Biochemist: A lone phenylalanine sits among the helix and loop residues of this site on a DUF5615 domain-containing protein. The binder is a nanobody, numbered sequentially rather than by an antibody scheme.

Target: MKLRFLIDEDCPLSLETLLKDKGHDVIHVKTSGHSGTKDPEIFIFAQKEQRIIISRDLGWSNIKNYPPNTHCGLIILRFPFEAISIEIRQALERFIDQVNLSEIIGATVIVDQNKFRIRKR

Starting nanobody: EVQLLESGGGEVQPGGSLRLSCAASGFTDDGPPMSWYRQAPGKQREWVSSILPSGLSNYAESVKGRFTISRDNAKNTLYLQMSSLRAEDTAVYYCARLDSETLEVKIVWGQGTLVTVKP

Co-folded model of the target and the binder:
């Protein structure tokens, strides 16, 4: 299954390569001319483009601001500031390889080093 | 001005079927998911199903196998085919989608259409 992603500027650029290599349509905020764009604008743009947002900003996990099932999906990468890009890439890769991709649509997903949680409600 | 307008509600016997429609107007794009929600008397509004323009869809566990969501992107219309209806499906059904015409994260709701499953 081919999905569409938008990777927020706080994420490693290598995540774009990872998801493209798995056959997905991916843009990164830094490489697509959206650098510095505020969260509401990024959110609206992603929904218009049917893109799942990947970010390190826990603000996306607030379901009152971003109600599940009203958006195309949100993946929050919860890692300490000292985490290196390969750790984040490997965790995202494990999640993508393990999950039924249709479960991401409309969901709020938290991914950390060893586990992930998917919220649809 | 954006609008969602539901129709197709009514009374039905247990085991029966109904098809709900939601006409969307005033939106300049069809990118955001469209959803059905429902609210039974005295209960909180609950999510029923959502669908993307691509046809990718999800369902609440309580309706899987009985309800089918679909959309006609050319007509800007959302559908919910309900089968094997039960008394607990009695509710006002609402259509919803993101208002992508502003930079505020705001959900547009229809007025709702009543579905009554008689004993």
């Amino acid at each position: 299954m081919k999905l569409r992603f938008l990777i927020d500027e706080d994420c490693p650029l290598s995540l774009e390569t990872l998801l493209k290599d798995k056959g997905h349509d991916v843009i990164h905020v830094k490489t697509s001319g959206h650098s510095g764009t505020k969260d509401p604008e990024i959110f609206i743009f992603a929904q218009k483009e049917q893109r799942i947002i990947i970010s390190r900003d826990l603000g996306w996990s607030n379901i009152k601001n971003y109600p599940p099932n009203t958006h195309c999906g949100l993946i929050i990468l919860r890692f300490p500031f000292e985490a290196i890009s390969i750790e984040i890439r490997q965790a995202l890769e494990r999640f993508i390889d393990q999950v039924n991709l249709s479960e991401i649509i409309g969901a709020t997903v938290i991914v950390d080093q060893n586990k992930f949680r998917i919220r649809k409600r | 001005e954006v609008q969602l307008l539901e129709s197709g509600g009514g009374e039905v016997q247990p085991g029966g079927s109904l098809r709900l429609s939601c006409a969307a107007s005033g939106f300049t794009d069809d990118g955001p998911p469209m959803s059905w929600y429902r609210q039974a008397p005295g209960k909180q509004r609950e999510w029923v199903s959502s669908i993307l323009p691509s046809g990718l869809s999800n369902y609440a566990e309580s309706v899987k196998g009985r309800f089918t969501i679909s959309r006609d992107n050319a007509k800007n219309t959302l559908y919910l085919q309900m089968s094997s209806l039960r008394a607990e499906d009695t509710a006002v059904y609402y259509c919803a989608r993101l208002d992508s015409e502003t930079l505020e994260v705001k959900i547009v709701w229809g007025q709702g259409t009543l579905v009554t499953v008689k004993p």

Structural biologist: The structures and binding effects are all model predictions, so experiments might show something different. Every mutation is in the nanobody, and each variant is compared with the template, the best design so far.

Biochemist: True or false: G31I with L56R binds less tightly than the starting template.

Structural biologist: True, far less tightly by prediction. G31 in CDR1 grazes target Q47, K48 and Q50, while L56 in CDR2 rests on target M1 and I105. The variant has no reliable pose. Crowding at 31 or charge beside those hydrophobic residues could be responsible.

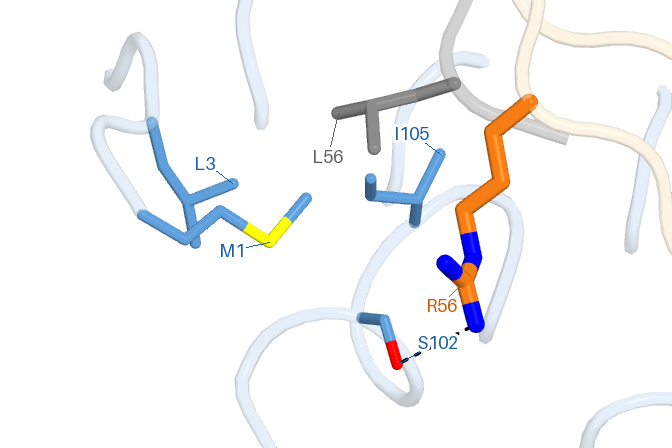
L56R near target M1 and I105, with the old side chain gray, the new one orange and target residues blue. Here and below, any dashes link polar atoms that lie close in one sampled model; the text counts only contacts that most of the models share.

Biochemist: Evaluate the effect of D99I with T102S on affinity.

Structural biologist: Predicted affinity drops sharply. Both original CDR3 residues only brush target I44, and the variant cannot be placed confidently, so contacts don't explain the loss.

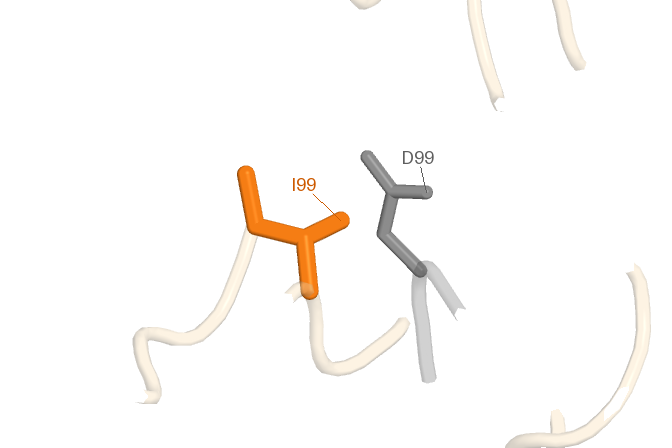
D99I, with no target residue close enough to draw.

Biochemist: Does S35F lose or gain affinity?

Structural biologist: It loses heavily in the model. S35 in CDR1 hydrogen-bonds to the backbone of target N69. Phenylalanine lacks the hydroxyl and is probably too bulky there; no convincing complex emerges.

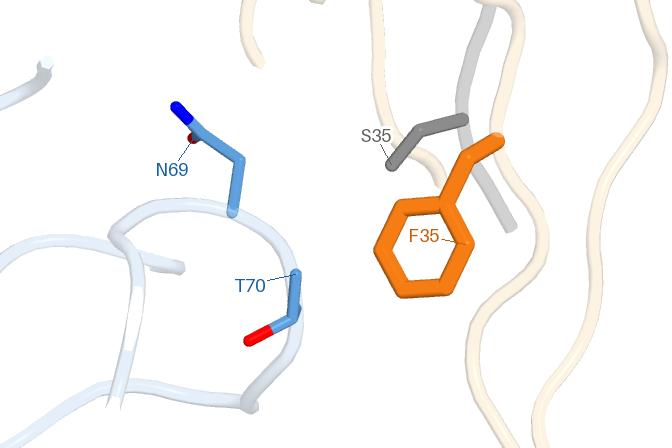
S35F beside target N69 and T70.

Biochemist: Suppose someone swaps in P33H. Is that an upgrade?

Structural biologist: No, a large predicted downgrade, with no dependable pose. P33 in CDR1 nestles against target H71 and C72, a loop that may suit proline's compact ring better than a larger, polar one.

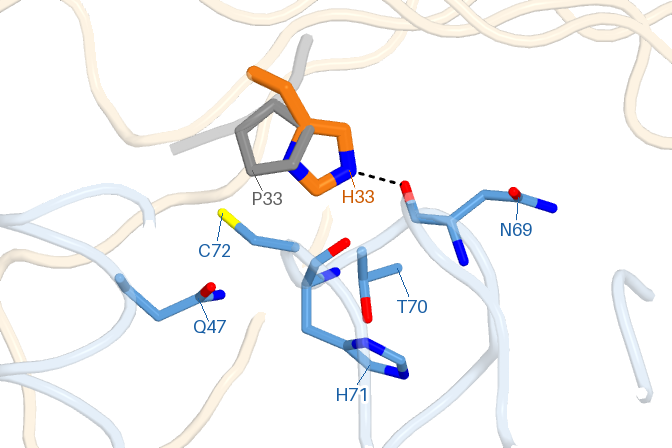
P33H facing target T70, H71 and C72.

Biochemist: Does I107A strengthen or weaken the complex?

Structural biologist: It greatly weakens the modelled complex, leaving its arrangement uncertain. I107 in CDR3 leans on target T70, and alanine is presumably too short to supply that packing.

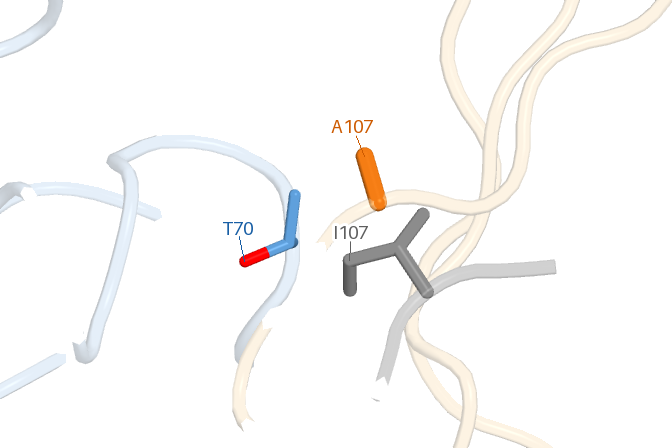
I107A next to target T70.

Biochemist: True or false: P33E with L52I binds less tightly than the template.

Structural biologist: True, computed binding is far weaker. The mutations replace the proline against target H71 and C72 and the CDR2 leucine against target I105. Without a trustworthy pose or separate variants, I can't distinguish the cost of new charge from that of altered branching.

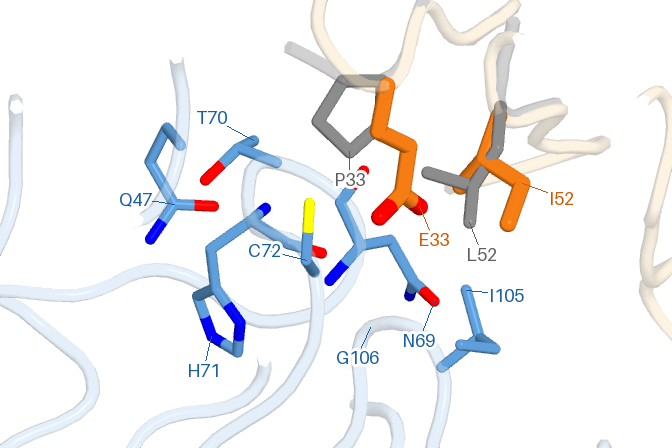
P33E and L52I laid onto the template's pose, near target H71, C72 and I105.

Biochemist: What effect does L98E with I107L have on affinity?

Structural biologist: Expected affinity falls steeply, and no pose is credible. In the template, L98 of CDR3 contacts F43, I44 and Q47 on a target helix, and binder I107 meets target T70. Burying a carboxylate against that largely hydrophobic patch is plausibly costly, though I107L may contribute.

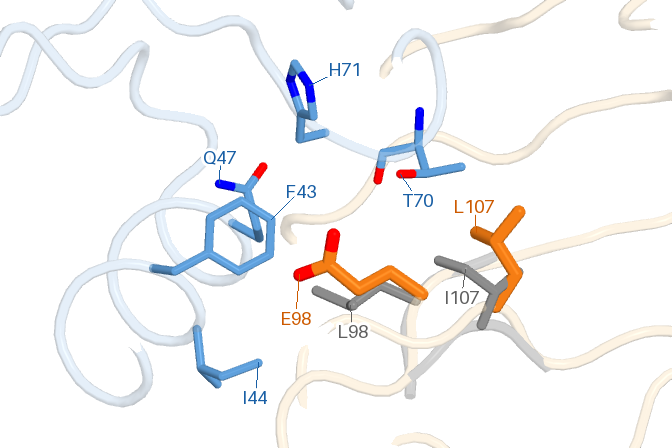
L98E and I107L laid onto the template's pose, near target F43, I44 and T70.

Biochemist: Tell me whether P32N loses or gains affinity.

Structural biologist: It is predicted to lose a great deal. P32 in CDR1 lies against target Q47, whereas the variant finds no clear placement. Proline restricts the backbone, so asparagine might loosen the loop.

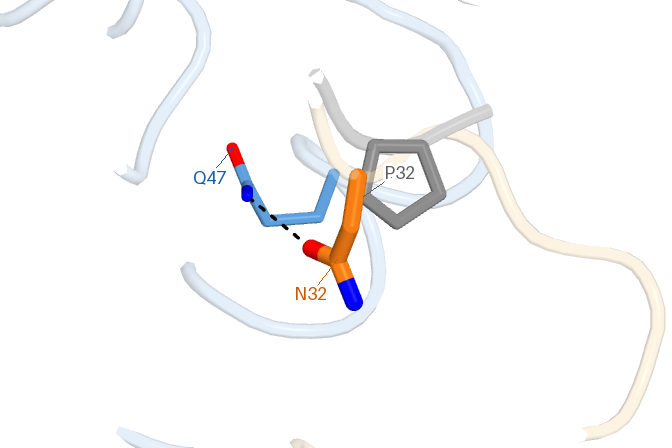
P32N alongside target Q47.

Biochemist: Would swapping in V105P be an upgrade?

Structural biologist: Yes, a predicted upgrade, and it becomes the template. V105 in CDR3 touches target F43 and Y66; proline keeps F43 and trades Y66 for I44. Binder L103 also picks up target P40. The binder gives up contacts from P32 to target Q47 and L98 to target I44, plus its S50 hydrogen bond to target N69. Perhaps proline holds CDR3 in a shape that fits the helix well enough to compensate.

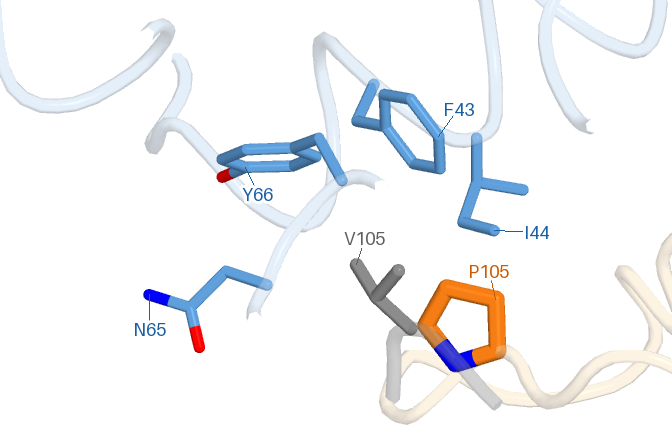
V105P with target F43, I44 and Y66.

Biochemist: Does S100F strengthen or weaken the complex?

Structural biologist: It strengthens it in the model and is carried forward. In this template, S100 of CDR3 only skims target I44 and K48. Phenylalanine lies against both, as well as Q47, probably covering isoleucine and the hydrocarbon stems of the polar side chains. Binder S54 gains a backbone hydrogen bond to target Q50, and binder L98 reaches target T70, while binder L103 leaves target P40 and E41.

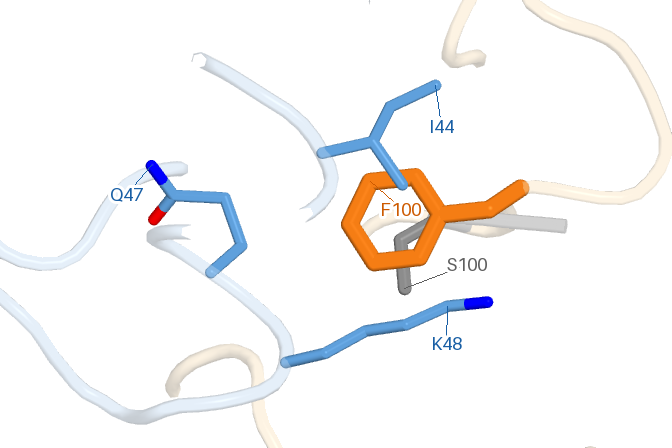
S100F beside target I44, Q47 and K48.

Biochemist: True or false: L52F with L98Y binds less tightly than this template.

Structural biologist: True, predicted binding is weaker. At binder 52, phenylalanine retains target I105 but exchanges C72 for G106. At binder 98, tyrosine retains target F43 and T70 and adds a hydrogen bond to the N65 backbone. New bonds also form to target N69, but contacts with target M1, Q50 and K120 disappear. The larger rings may shift the nanobody unfavorably.

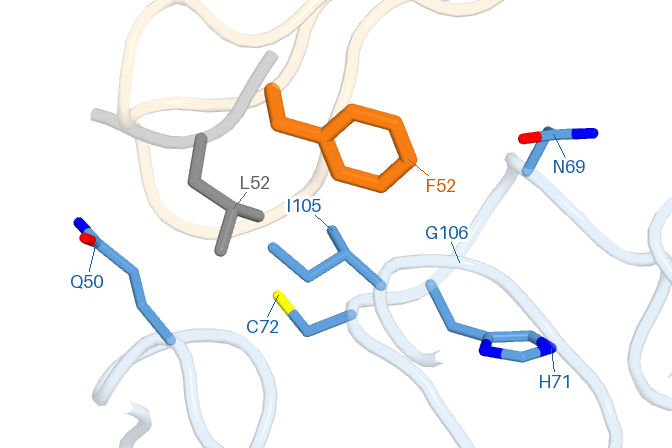
L52F near target C72, I105 and G106.

Biochemist: Evaluate P53F together with L56I.

Structural biologist: Computed affinity increases, and both CDR2 mutations join the template. Binder P53 sits against target Q50, which phenylalanine hardly reaches. Isoleucine at binder 56 keeps target M1 and moves from I105 to S102. Hydrogen bonds to target Q50 and K120 vanish, as does binder L52's contact with target C72. The contacts don't account for the gain, and neither mutation can be credited alone.

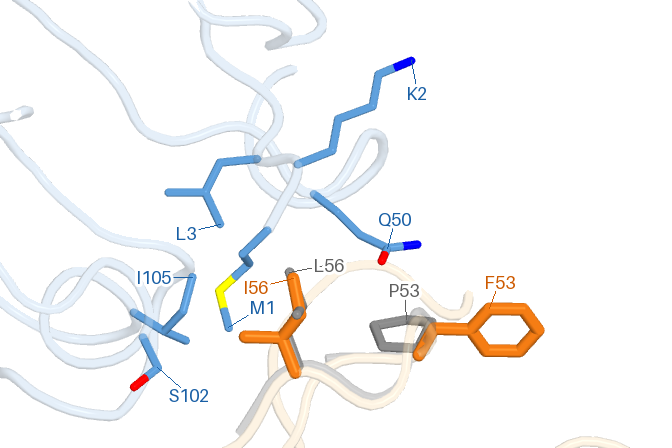
L56I and P53F with target M1, Q50, S102 and I105.

Biochemist: Does P33R with F100L lose or gain affinity?

Structural biologist: It loses a lot, according to the prediction. Binder P33 now spans target T70, H71 and C72; arginine instead contacts N69 and H71 and hydrogen-bonds to their backbones. Leucine at binder 100 touches the same helix residues as phenylalanine, while binder D29 loses target K48. Either the proline's fit or the aromatic surface could be what is missing.

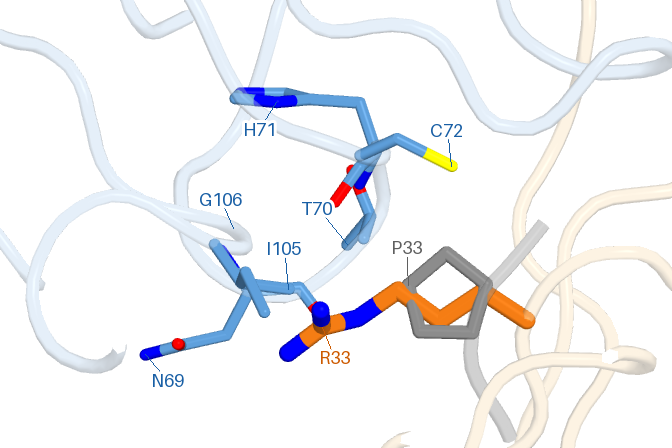
P33R among target N69, T70, H71 and C72.

Biochemist: Suppose someone introduces S50H and I56L. An upgrade?

Structural biologist: No, a modelled downgrade. S50 in CDR2 is just within reach of target N69, whereas histidine meets target I105. Leucine at binder 56 keeps target M1 and returns from S102 to I105. Binder N58 trades its bond to the target I105 backbone for one to E103. Crowding around I105 is a possible cause.

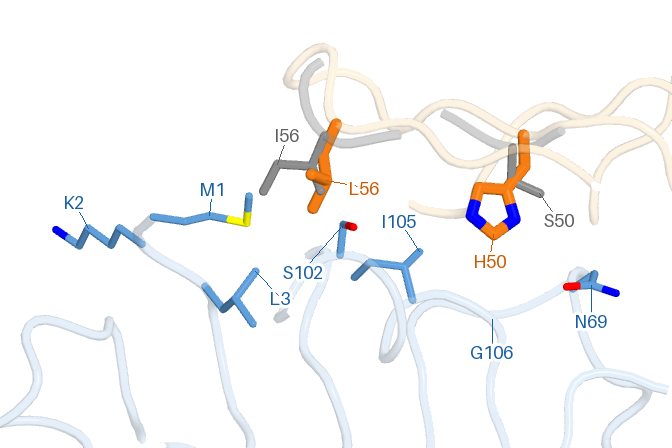
I56L and S50H near target M1, N69, S102 and I105.

Biochemist: Does P33Q strengthen or weaken the complex?

Structural biologist: It weakens the predicted complex. Glutamine keeps target T70 and hydrogen-bonds to the N69 backbone, but surrenders proline's packing with H71 and C72. As with arginine, a new bond seems a poor substitute for a snug fit along this loop.

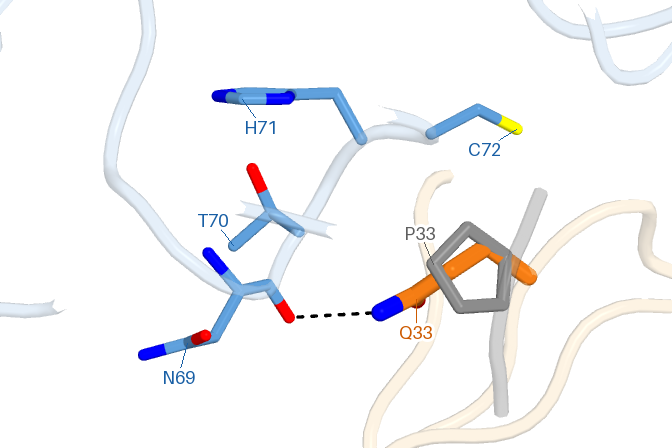
P33Q beside target N69, T70, H71 and C72.

Biochemist: True or false: L52D binds less tightly than the template.

Structural biologist: True, far less tightly in the model, with no settled pose. Binder L52 covers target I105. Aspartate is shorter and charged, and that hydrophobic partner probably cannot repay the cost of stripping away its water.

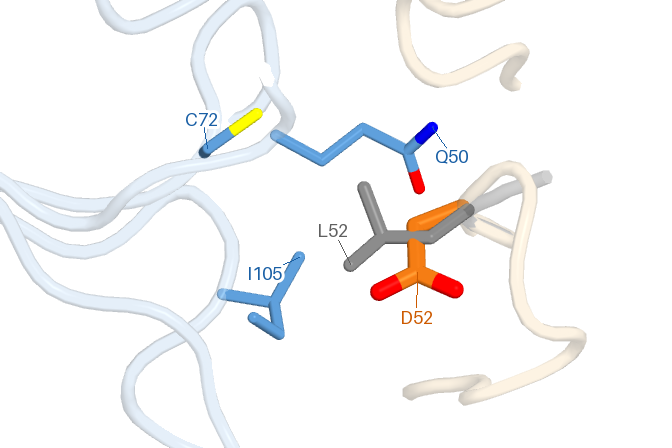
L52D laid onto the template's pose, near target Q50, C72 and I105.

Biochemist: How does G31T affect affinity?

Structural biologist: Expected affinity plunges, and the binding geometry is unresolved. Binder G31 lightly touches target Q47, K48, Q50 and C72. Threonine, like isoleucine earlier, branches close to the backbone, so the position may need glycine's small size or conformational freedom.

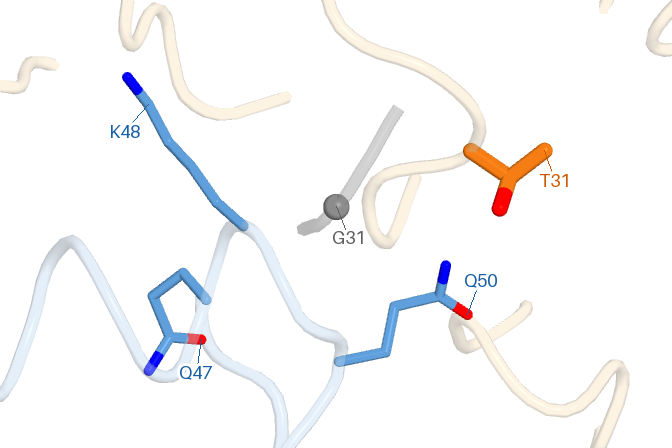
G31T laid onto the template's pose, near target Q47, K48 and Q50.

Biochemist: Is affinity lost or gained with S54N and N58R?

Structural biologist: Lost, by a wide predicted margin. Binder 54 shifts its faint contact from target Q50 to M1 and I105. Arginine at binder 58 preserves the bonds to the target S102 and I105 backbones, adds one to N69 and lies against K120. However, binder P33 loses target C72, and binder I56 loses target M1. Those losses may matter, but the contacts don't clearly explain so large a drop.

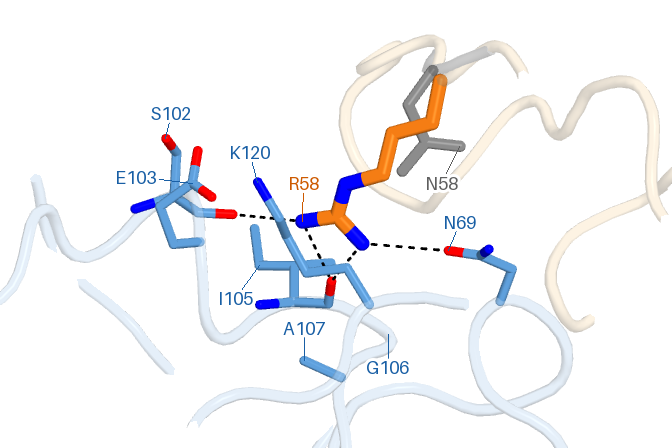
N58R with the old binder laid onto the new pose, near target N69, S102, I105 and K120.

Biochemist: Would L98Y with I107L be an upgrade?

Structural biologist: No, a large computed downgrade. Tyrosine maintains contact with target F43 and T70 and adds a hydrogen bond to T70, which leucine at binder 107 still touches. Little visible is lost, so the cause is unclear. Both mutations appear in other losing pairs, but neither appears alone.

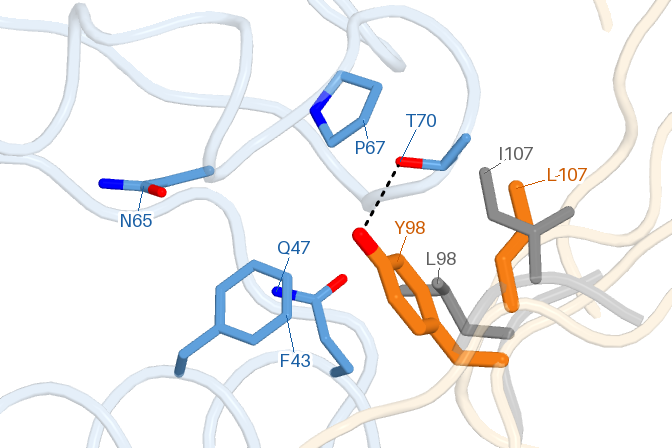
L98Y and I107L around target F43 and T70.

Biochemist: Which design ranks best overall?

Structural biologist: The one carrying P53F, L56I, S100F and V105P. It is predicted to bind far better than the start, with a confidently modelled interface.

Its sequence: EVQLLESGGGEVQPGGSLRLSCAASGFTDDGPPMSWYRQAPGKQREWVSSILFSGISNYAESVKGRFTISRDNAKNTLYLQMSSLRAEDTAVYYCARLDFETLEPKIVWGQGTLVTVKP

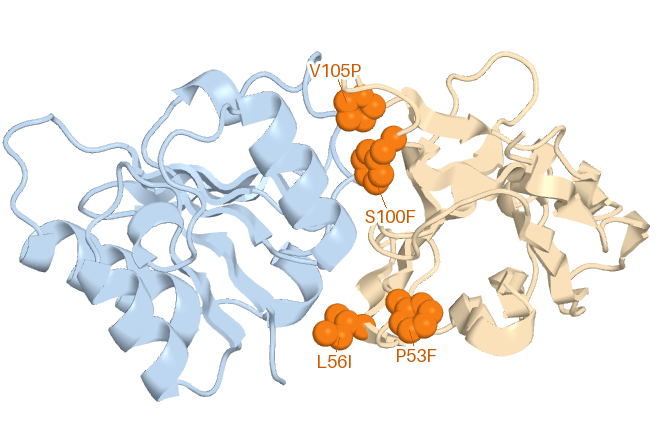
The whole final complex, with the target pale blue, the binder pale orange and side chains that differ from the start as orange spheres.

Biochemist: What does this target want from a binder?

Structural biologist: The predictions favor nonpolar CDR3 side chains along the target helix: L98 and P105 against its F43, and an aromatic F100 across its I44, Q47 and K48. At the target loop from N69 to C72, they favor the binder's compact P33, a small hydrogen-bonding S35 and the bulk of I107, with framework W47 against target N69 and K120. In CDR2, hydrophobic L52 and I56 cover target I105 and M1, while binder N58 bonds to the target backbone at S102 and I105.

They disfavor replacing binder G31, P32 or P33, putting a large ring at 35, trimming 107 to alanine or placing an acid at 52. Charge at 56 or 98 and tyrosine at 98 also look unfavorable, though only from paired mutations. Extra hydrogen bonds alone are a poor guide, since several variants gain them and still lose predicted affinity.